Side-chain edits in a nanobody against a bacterial nucleotidyltransferase domain

The site on this bacterial nucleotidyltransferase domain-containing protein posed a problem of mixed chemistry. Its helices and strands presented aromatic and aliphatic side chains among acidic and basic ones, so a binder had to cover nonpolar surface while accommodating nearby charges. All structures and outcomes described here came from computation, and none was measured experimentally.

Target sequence: MLNGIVEILKKYLDPERIILFGSRTKENFYKNADFDIAVDNKKVDIRKKRKIMEAIEEVAGLYSCDLVFLGSVEKDFRNIILNTGKVIYERGRKG

Starting nanobody, 122 residues: QVQLVESGGGVVQAGGSLRLSCAASGSLFNSKILAWYRQAPGNVRRLVAAILRRSGATNYEDSVRGRFTISRDNAENTVSLQMNSLKPEDTAIYYCNVRWISSRDGESRSSWGQGTQVTVSS

A model of the two together, with the target as the first chain:
Amino acid sequence: MLNGIVEILKKYLDPERIILFGSRTKENFYKNADFDIAVDNKKVDIRKKRKIMEAIEEVAGLYSCDLVFLGSVEKDFRNIILNTGKVIYERGRKG
Amino acid sequence: QVQLVESGGGVVQAGGSLRLSCAASGSLFNSKILAWYRQAPGNVRRLVAAILRRSGATNYEDSVRGRFTISRDNAENTVSLQMNSLKPEDTAIYYCNVRWISSRDGESRSSWGQGTQVTVSS
Repeated sequence: MLNGIVEILKKYLDPERIILFGSRTKENFYKNADFDIAVDNKKVDIRKKRKIMEAIEEVAGLYSCDLVFLGSVEKDFRNIILNTGKVIYERGRKG
Repeated sequence: QVQLVESGGGVVQAGGSLRLSCAASGSLFNSKILAWYRQAPGNVRRLVAAILRRSGATNYEDSVRGRFTISRDNAENTVSLQMNSLKPEDTAIYYCNVRWISSRDGESRSSWGQGTQVTVSS
């Protein structure tokens, strides 16, 4: 399931990194989203974002995802996520 | 709107400890990051400590690492800062901050508390 989300983000955004900075806990299943995911891209227009989120929904099944664009959030928010989140995909540095 | 109220500030001798608490008046379910900032007189407000609400992972300013501990209690909608080995340089107004992503436009949003004074005397 997480691999499916990664492949969608690679397809639509070609991000340098994908960072997981939140996942649901067993104690709190009624939350809005099951995963908090960040990409290092700048935000995209609303039409493209909707298309990406619809694709994610189809592979996520019962799970949902919030997507954050680190290129477009303020410095402290970006740095906190980069320092505390888990990199789950990084584009090959050699190519 | 979520309102944030800090407590636990005061005057303490260098080397002492204080525990700050921040209570939210509303739900923090949509929040992403809980943080403490501080502002010394004549300076800008700077990040001290942050915790990812969902995972619990933490980040600290270098000058407080090992001395301060941020924690959160999701059931009580609170975030706390345990401050040990306090130094006069830690004297500041401490602010609670909550950040989330608006579902409407995808932009980050913040809510701030009113601040609580911490004064560390030598």

Residues were numbered sequentially along each chain, without an antibody numbering scheme. Each variant was built from and compared with the parent, meaning the best design up to that point.

The first variant combined L52Y in CDR2 with G106S in CDR3. Binder L52 had rested against target F21 and T84, while G106 grazed target K49. Predicted binding was weaker. Y52 and S106 formed hydrogen bonds to T84 and K49, respectively, but the nanobody moved and its K32 lost packing with target F21 and D36. The larger ring may have pushed the binder out of position.

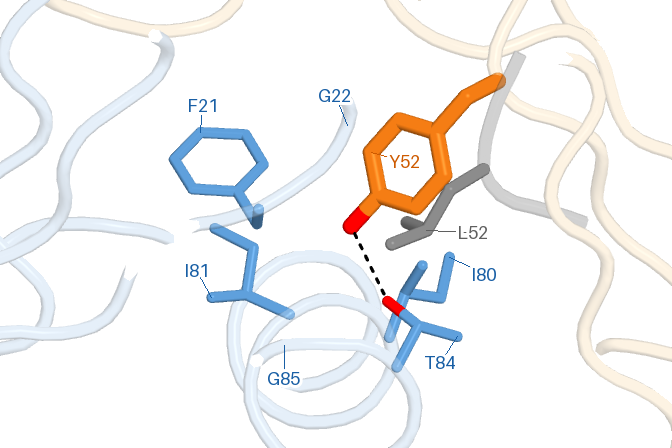
L52Y near target F21, I80 and T84, with the old side chain gray, the new one orange and target residues blue. Here and below, any dashes link polar atoms that lie close in one sampled model; only those that persist from model to model count as bonds in the text.

L52A shortened the same leucine, which lay against target F21 and T84. The predicted effect was negative. Alanine hardly reached either residue, and binder K32 lost contact with F21, suggesting that a methyl group left this nonpolar space underfilled.

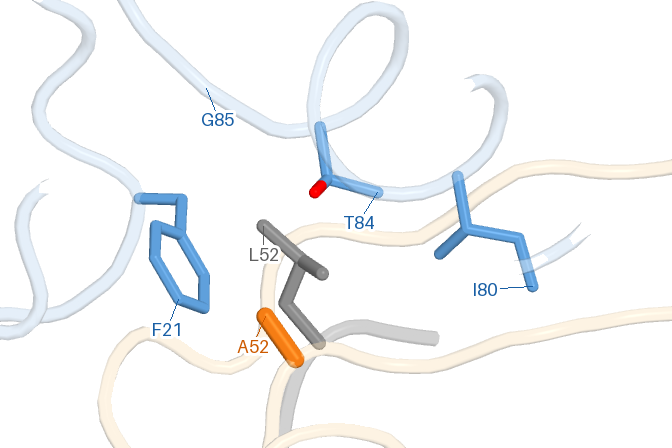
L52A beside target F21 and T84.

L52M offered target F21 and T84 a flexible, unbranched chain in place of leucine. It came out behind in the prediction. Methionine kept F21 but exchanged T84 for target I81, and binder R54 lost its hydrogen bond to the target A33 backbone while gaining a salt bridge to D34. Shape probably mattered here as well as hydrophobicity.

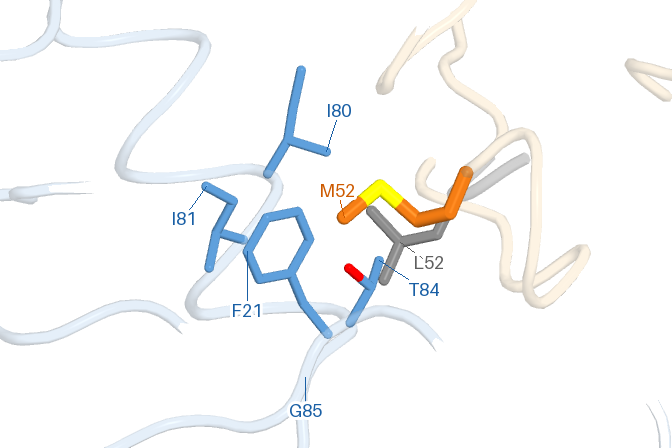
L52M with target F21, I81 and T84.

A57K lengthened a CDR2 residue that touched target T84. Predicted binding was essentially unchanged, and the parent was kept. Lysine only brushed T84 and found no charged partner. The hydrogen bond from binder N30 to target N32 disappeared at no evident cost.

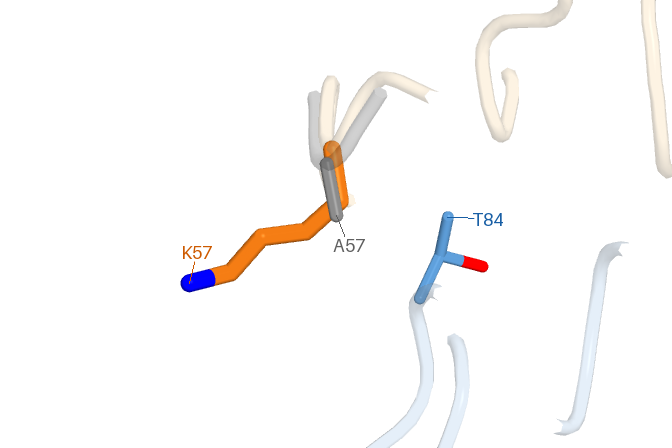
A57K next to target T84.

N30E in CDR1 was paired with L52Y, replacing the hydrogen-bond partner of target N32 and the leucine against target F21 and T84. The predicted effect was strongly negative. No reliable binding arrangement emerged, so contacts could not explain the result. Tyrosine had appeared in an unfavorable variant before, and the new negative charge may have added to the difficulty.

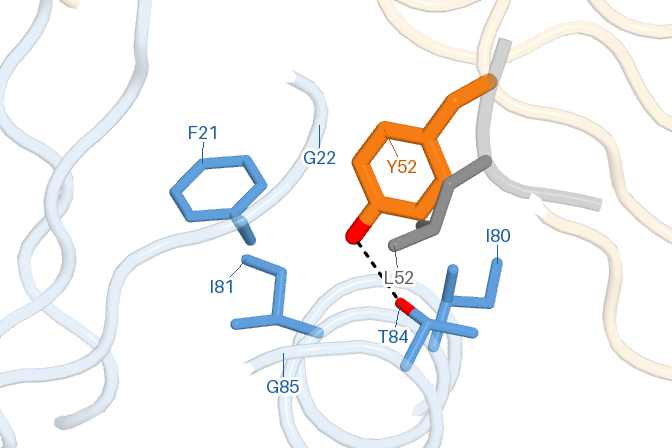
L52Y among target F21, G22, I80 and T84.

I33V, L52S and S108V were introduced together. In CDR1, I33 had contacted target F77 and I80; L52 had met F21 and T84; and S108 in CDR3 had touched F77. The variant fell behind in the prediction. V33 retained its partners and V108 added target V73, while S52 traded its packing for a hydrogen bond to the F21 backbone. The binder shifted, bringing its R54 near the like-charged target R24. Losing leucine was a plausible cause, though not an isolated one.

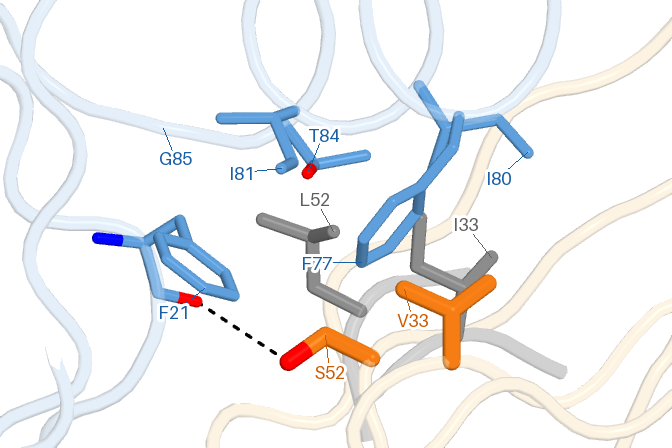
I33V and L52S near target F21, F77, I80 and T84.

S108Q alone extended the CDR3 serine that touched target F77. Predicted binding was stronger, and this variant became the parent. Glutamine kept F77, reached target V73 and hydrogen-bonded to the backbone of target E74. Its length probably let it cover nonpolar surface while placing its amide beside a polar partner.

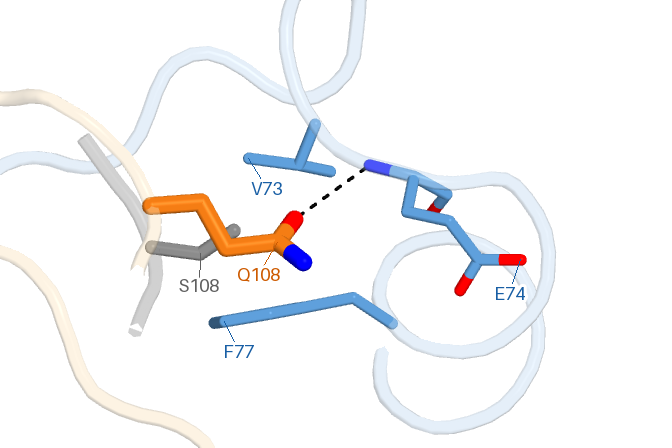
S108Q with target V73, E74 and F77.

F29R and R54S came next. F29 in CDR1 had leaned on target N32, while R54 in CDR2 had contacted target G22 and S23, hydrogen-bonded to the A33 backbone and formed a salt bridge with D36. The predicted effect was about neutral, and neither edit was kept. R29 skimmed target R24, S54 retained only G22, and binder Q108 lost its backbone hydrogen bond. The contacts did not explain why these losses cost so little.

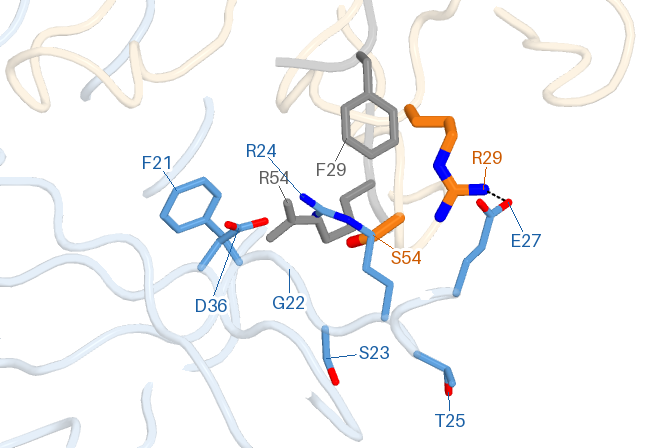
R54S and F29R near target G22, S23, R24 and D36.

I33K was combined with Q108L. I33 had nestled against target F77, I80 and I81, and Q108 had contacted V73, F77 and the E74 backbone. This variant came out far behind in the prediction, and the complex could not be modelled with confidence. A charge amid nonpolar helix residues was a likely liability, although leucine also removed the amide at 108.

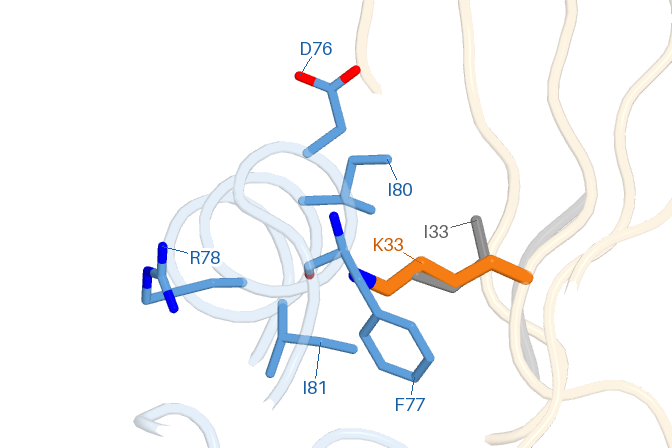
I33K drawn on the parent's pose, with target F77, I80 and I81.

I101S replaced a CDR3 isoleucine lying against target F77. Predicted binding weakened. Serine still touched F77, and binder S103 gained contacts with target K49 and D66, but binder E107 lost its salt bridge to target K43. The loop's new contacts apparently did not repay the loss of that bridge and of nonpolar bulk.

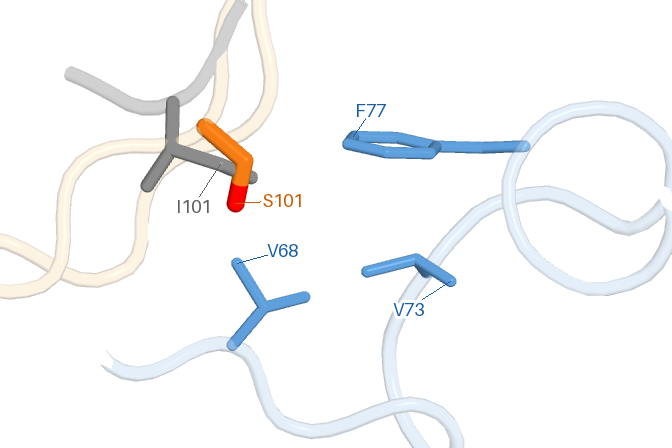
I101S beside target V68, V73 and F77.

I33D, S55G and R99Q changed all three CDRs. I33 had covered target F77, I80 and I81, S55 had grazed F21, and R99 had touched F77 while forming salt bridges with E74 and D76. Predicted binding was much weaker. The nanobody settled differently, with D33 and Q99 each retaining only F77 and G55 just reaching target S23. An acid at 33 probably suited the nonpolar helix face poorly, but the lost salt bridges could also have contributed.

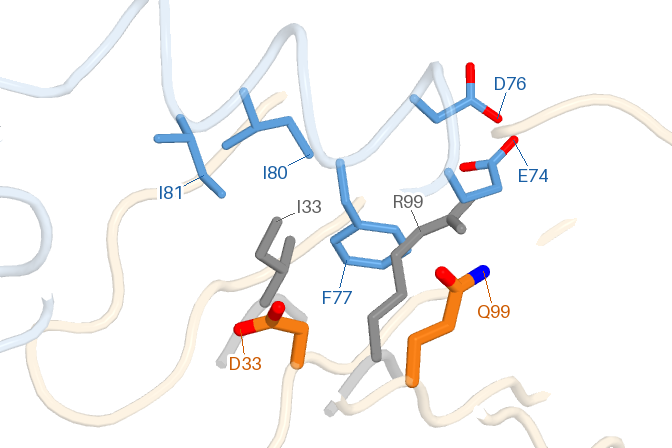
R99Q and I33D with target E74, D76, F77, I80 and I81.

R54F and E107S removed two charges. R54 had engaged target G22, S23, A33 and D36, and E107 had paired with target K43. The predicted effect was negative. F54 lay against target R24, S107 made no lasting contact, and binder R99 lost its bridge to target D76. Since R54 had been replaced earlier without net cost, the K43 pairing may have mattered, although phenylalanine could also have fitted poorly.

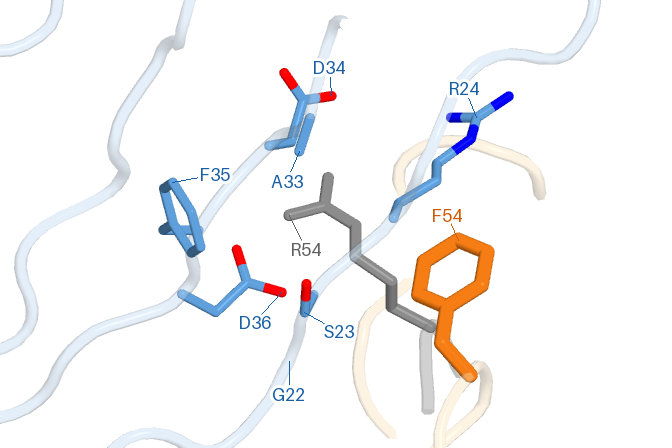
R54F near target G22, S23, R24 and D36.

R104E reversed the charge of a CDR3 residue that had no persistent contact with the target. The variant came out level in the prediction and was not adopted. Glutamate also found no partner, consistent with a position outside the interface.

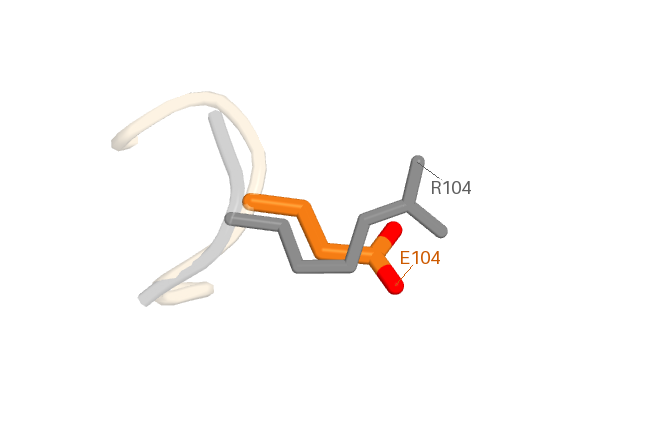
R104E, with no target residue close enough to be drawn.

N30G removed a CDR1 side chain that only brushed target N32 in this parent. Predicted binding stayed about the same, so the parent remained. Glycine made no regular contact, suggesting that the asparagine had contributed little.

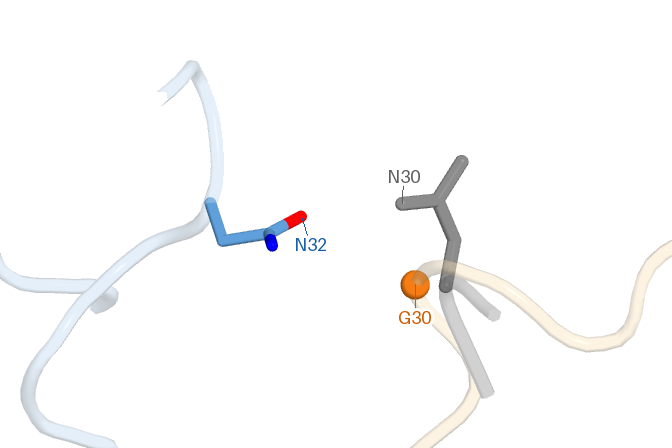
N30G beside target N32.

L52G removed the side chain that rested against target F21 and T84. The predicted effect was large and negative, with no dependable placement of the binder. Glycine presumably left a gap and loosened CDR2. Together with the smaller, larger and unbranched replacements, it pointed to a close fit for leucine.

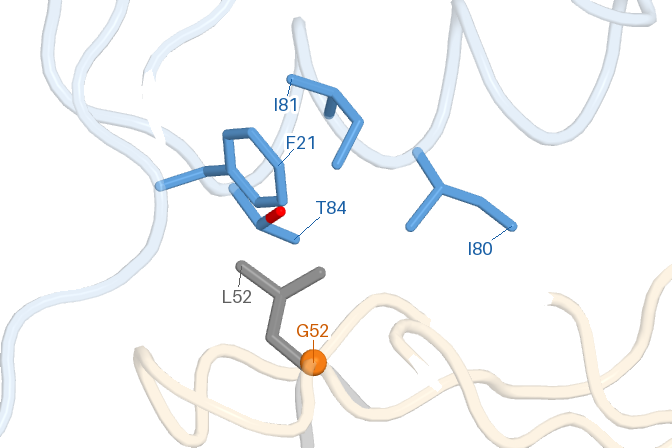
L52G drawn on the parent's pose, with target F21 and T84.

K32H, A57K and R99M were made together. K32 had touched target F21 and F77 and formed salt bridges with D36 and D66. A57 had grazed target T84, and R99 had touched F77 and bridged to E74 and D76. The variant came out ahead in the prediction and became the parent. H32 contacted both phenylalanines and hydrogen-bonded to D66, M99 lay against F77, and K57 met T84. Binder N59 also gained a hydrogen bond to target N83. Less charge around the aromatic rings may have outweighed the lost salt bridges, but no edit could be credited individually.

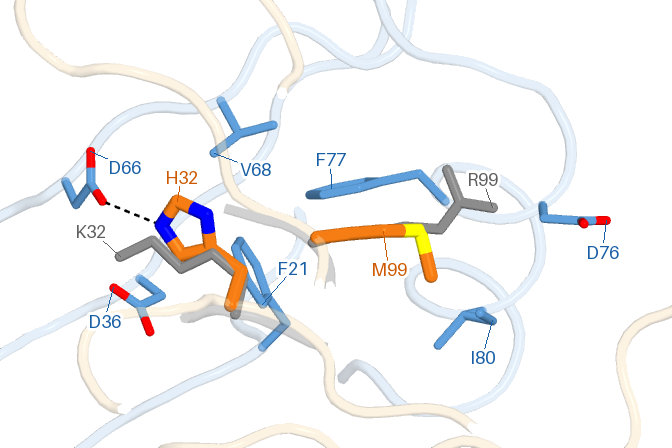
K32H and R99M among target F21, D36, D66, D76 and F77.

K57A and Q108S restored two starting residues. K57 had touched target T84, and Q108 had contacted target F77 and E74, including the latter's backbone. Predicted binding was weaker. A57 still met T84, and S108 kept the backbone hydrogen bond and touched V73, but its F77 contact was gone, as was the bond from binder N59 to target N83. The earlier single edits suggested that glutamine's reach was the greater loss.

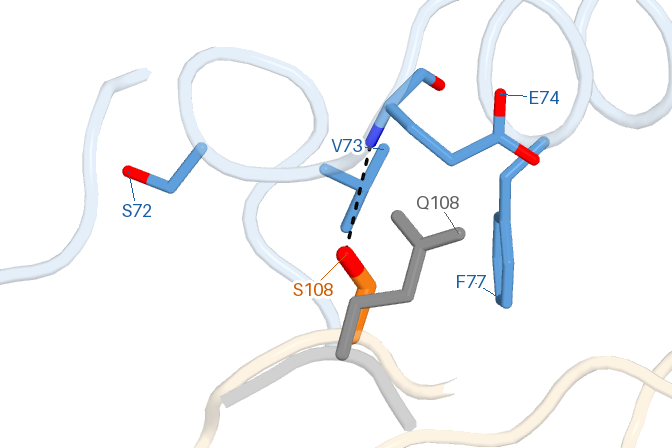
Q108S with target V73, E74 and F77.

I101S was paired with S103Q in CDR3. I101 now contacted target V68, V73 and F77, whereas S103 had no stable partner. The predicted effect was positive, and both edits were carried forward. S101 retained only V68, but Q103 lay against target D66, hydrogen-bonded to the L67 backbone, and bonded to K49 through both side chain and backbone. I101S alone had been unfavorable in an earlier parent, so glutamine probably drove the gain, perhaps with room provided by the smaller serine.

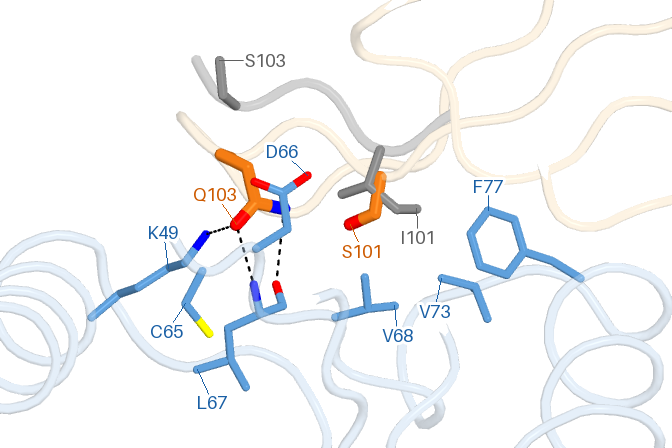
I101S and S103Q near target K49, D66, L67 and V68.

I33E, N59S and S101G were then combined. I33 had contacted target F77, I80 and I81, N59 in CDR2 had lightly touched I80, N83 and T84, and S101 had met V68. Predicted binding was far weaker, and no trustworthy complex was obtained. As with lysine and aspartate, a charge at 33 was the likeliest cause, although each had been accompanied by other edits.

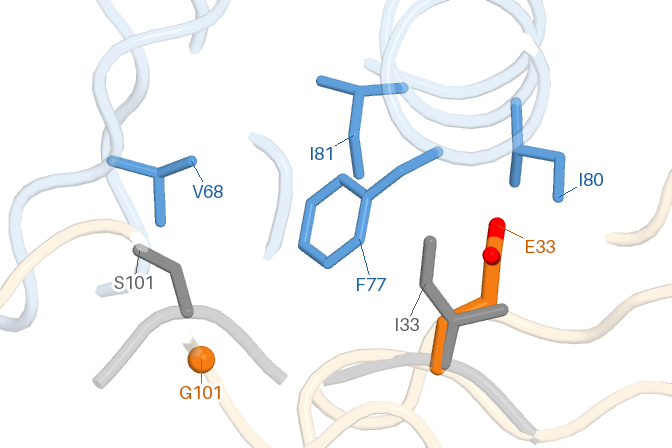
I33E and S101G drawn on the parent's pose, with target V68, F77, I80 and I81.

The best design overall carried K32H, A57K, R99M, I101S, S103Q and S108Q. It came out far ahead of the starting nanobody in the prediction, and its interface was modelled with confidence.

Final sequence: QVQLVESGGGVVQAGGSLRLSCAASGSLFNSHILAWYRQAPGNVRRLVAAILRRSGKTNYEDSVRGRFTISRDNAENTVSLQMNSLKPEDTAIYYCNVMWSSQRDGEQRSSWGQGTQVTVSS

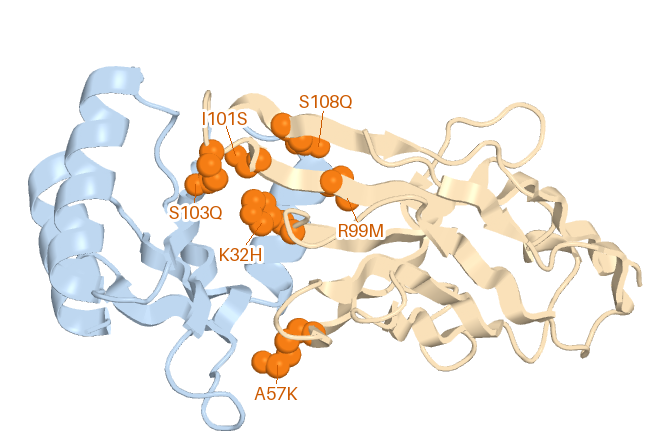
The final complex, with the target pale blue, the binder pale orange and side chains that differ from the start as orange spheres.

For this target, the predictions favored a closely fitted nonpolar center. Binder I33 covered target F77, I80 and I81, supported by framework L47 and CDR2 A50 at I80, while L52 fitted against F21 and T84. Histidine at 32 and methionine at 99, favored as part of one combination, contacted F77, with the histidine also reaching F21 and D66.

Around this center, the predictions favored polar side chains long enough to reach their partners: glutamine at 108 for target V73, F77 and the E74 backbone, and glutamine at 103, alongside serine at 101, for K49, D66 and the L67 backbone. Binder Y37 hydrogen-bonded to target D76, and R54 paired with D34 and D36, although that arginine appeared replaceable. Glutamate at 107 seemed worth keeping for target K43, while the single edits at 30, 57 and 104 made little difference. The changes to avoid, as predicted, were charge at 33, departures from leucine at 52, and added hydrogen bonds that came at the expense of central packing.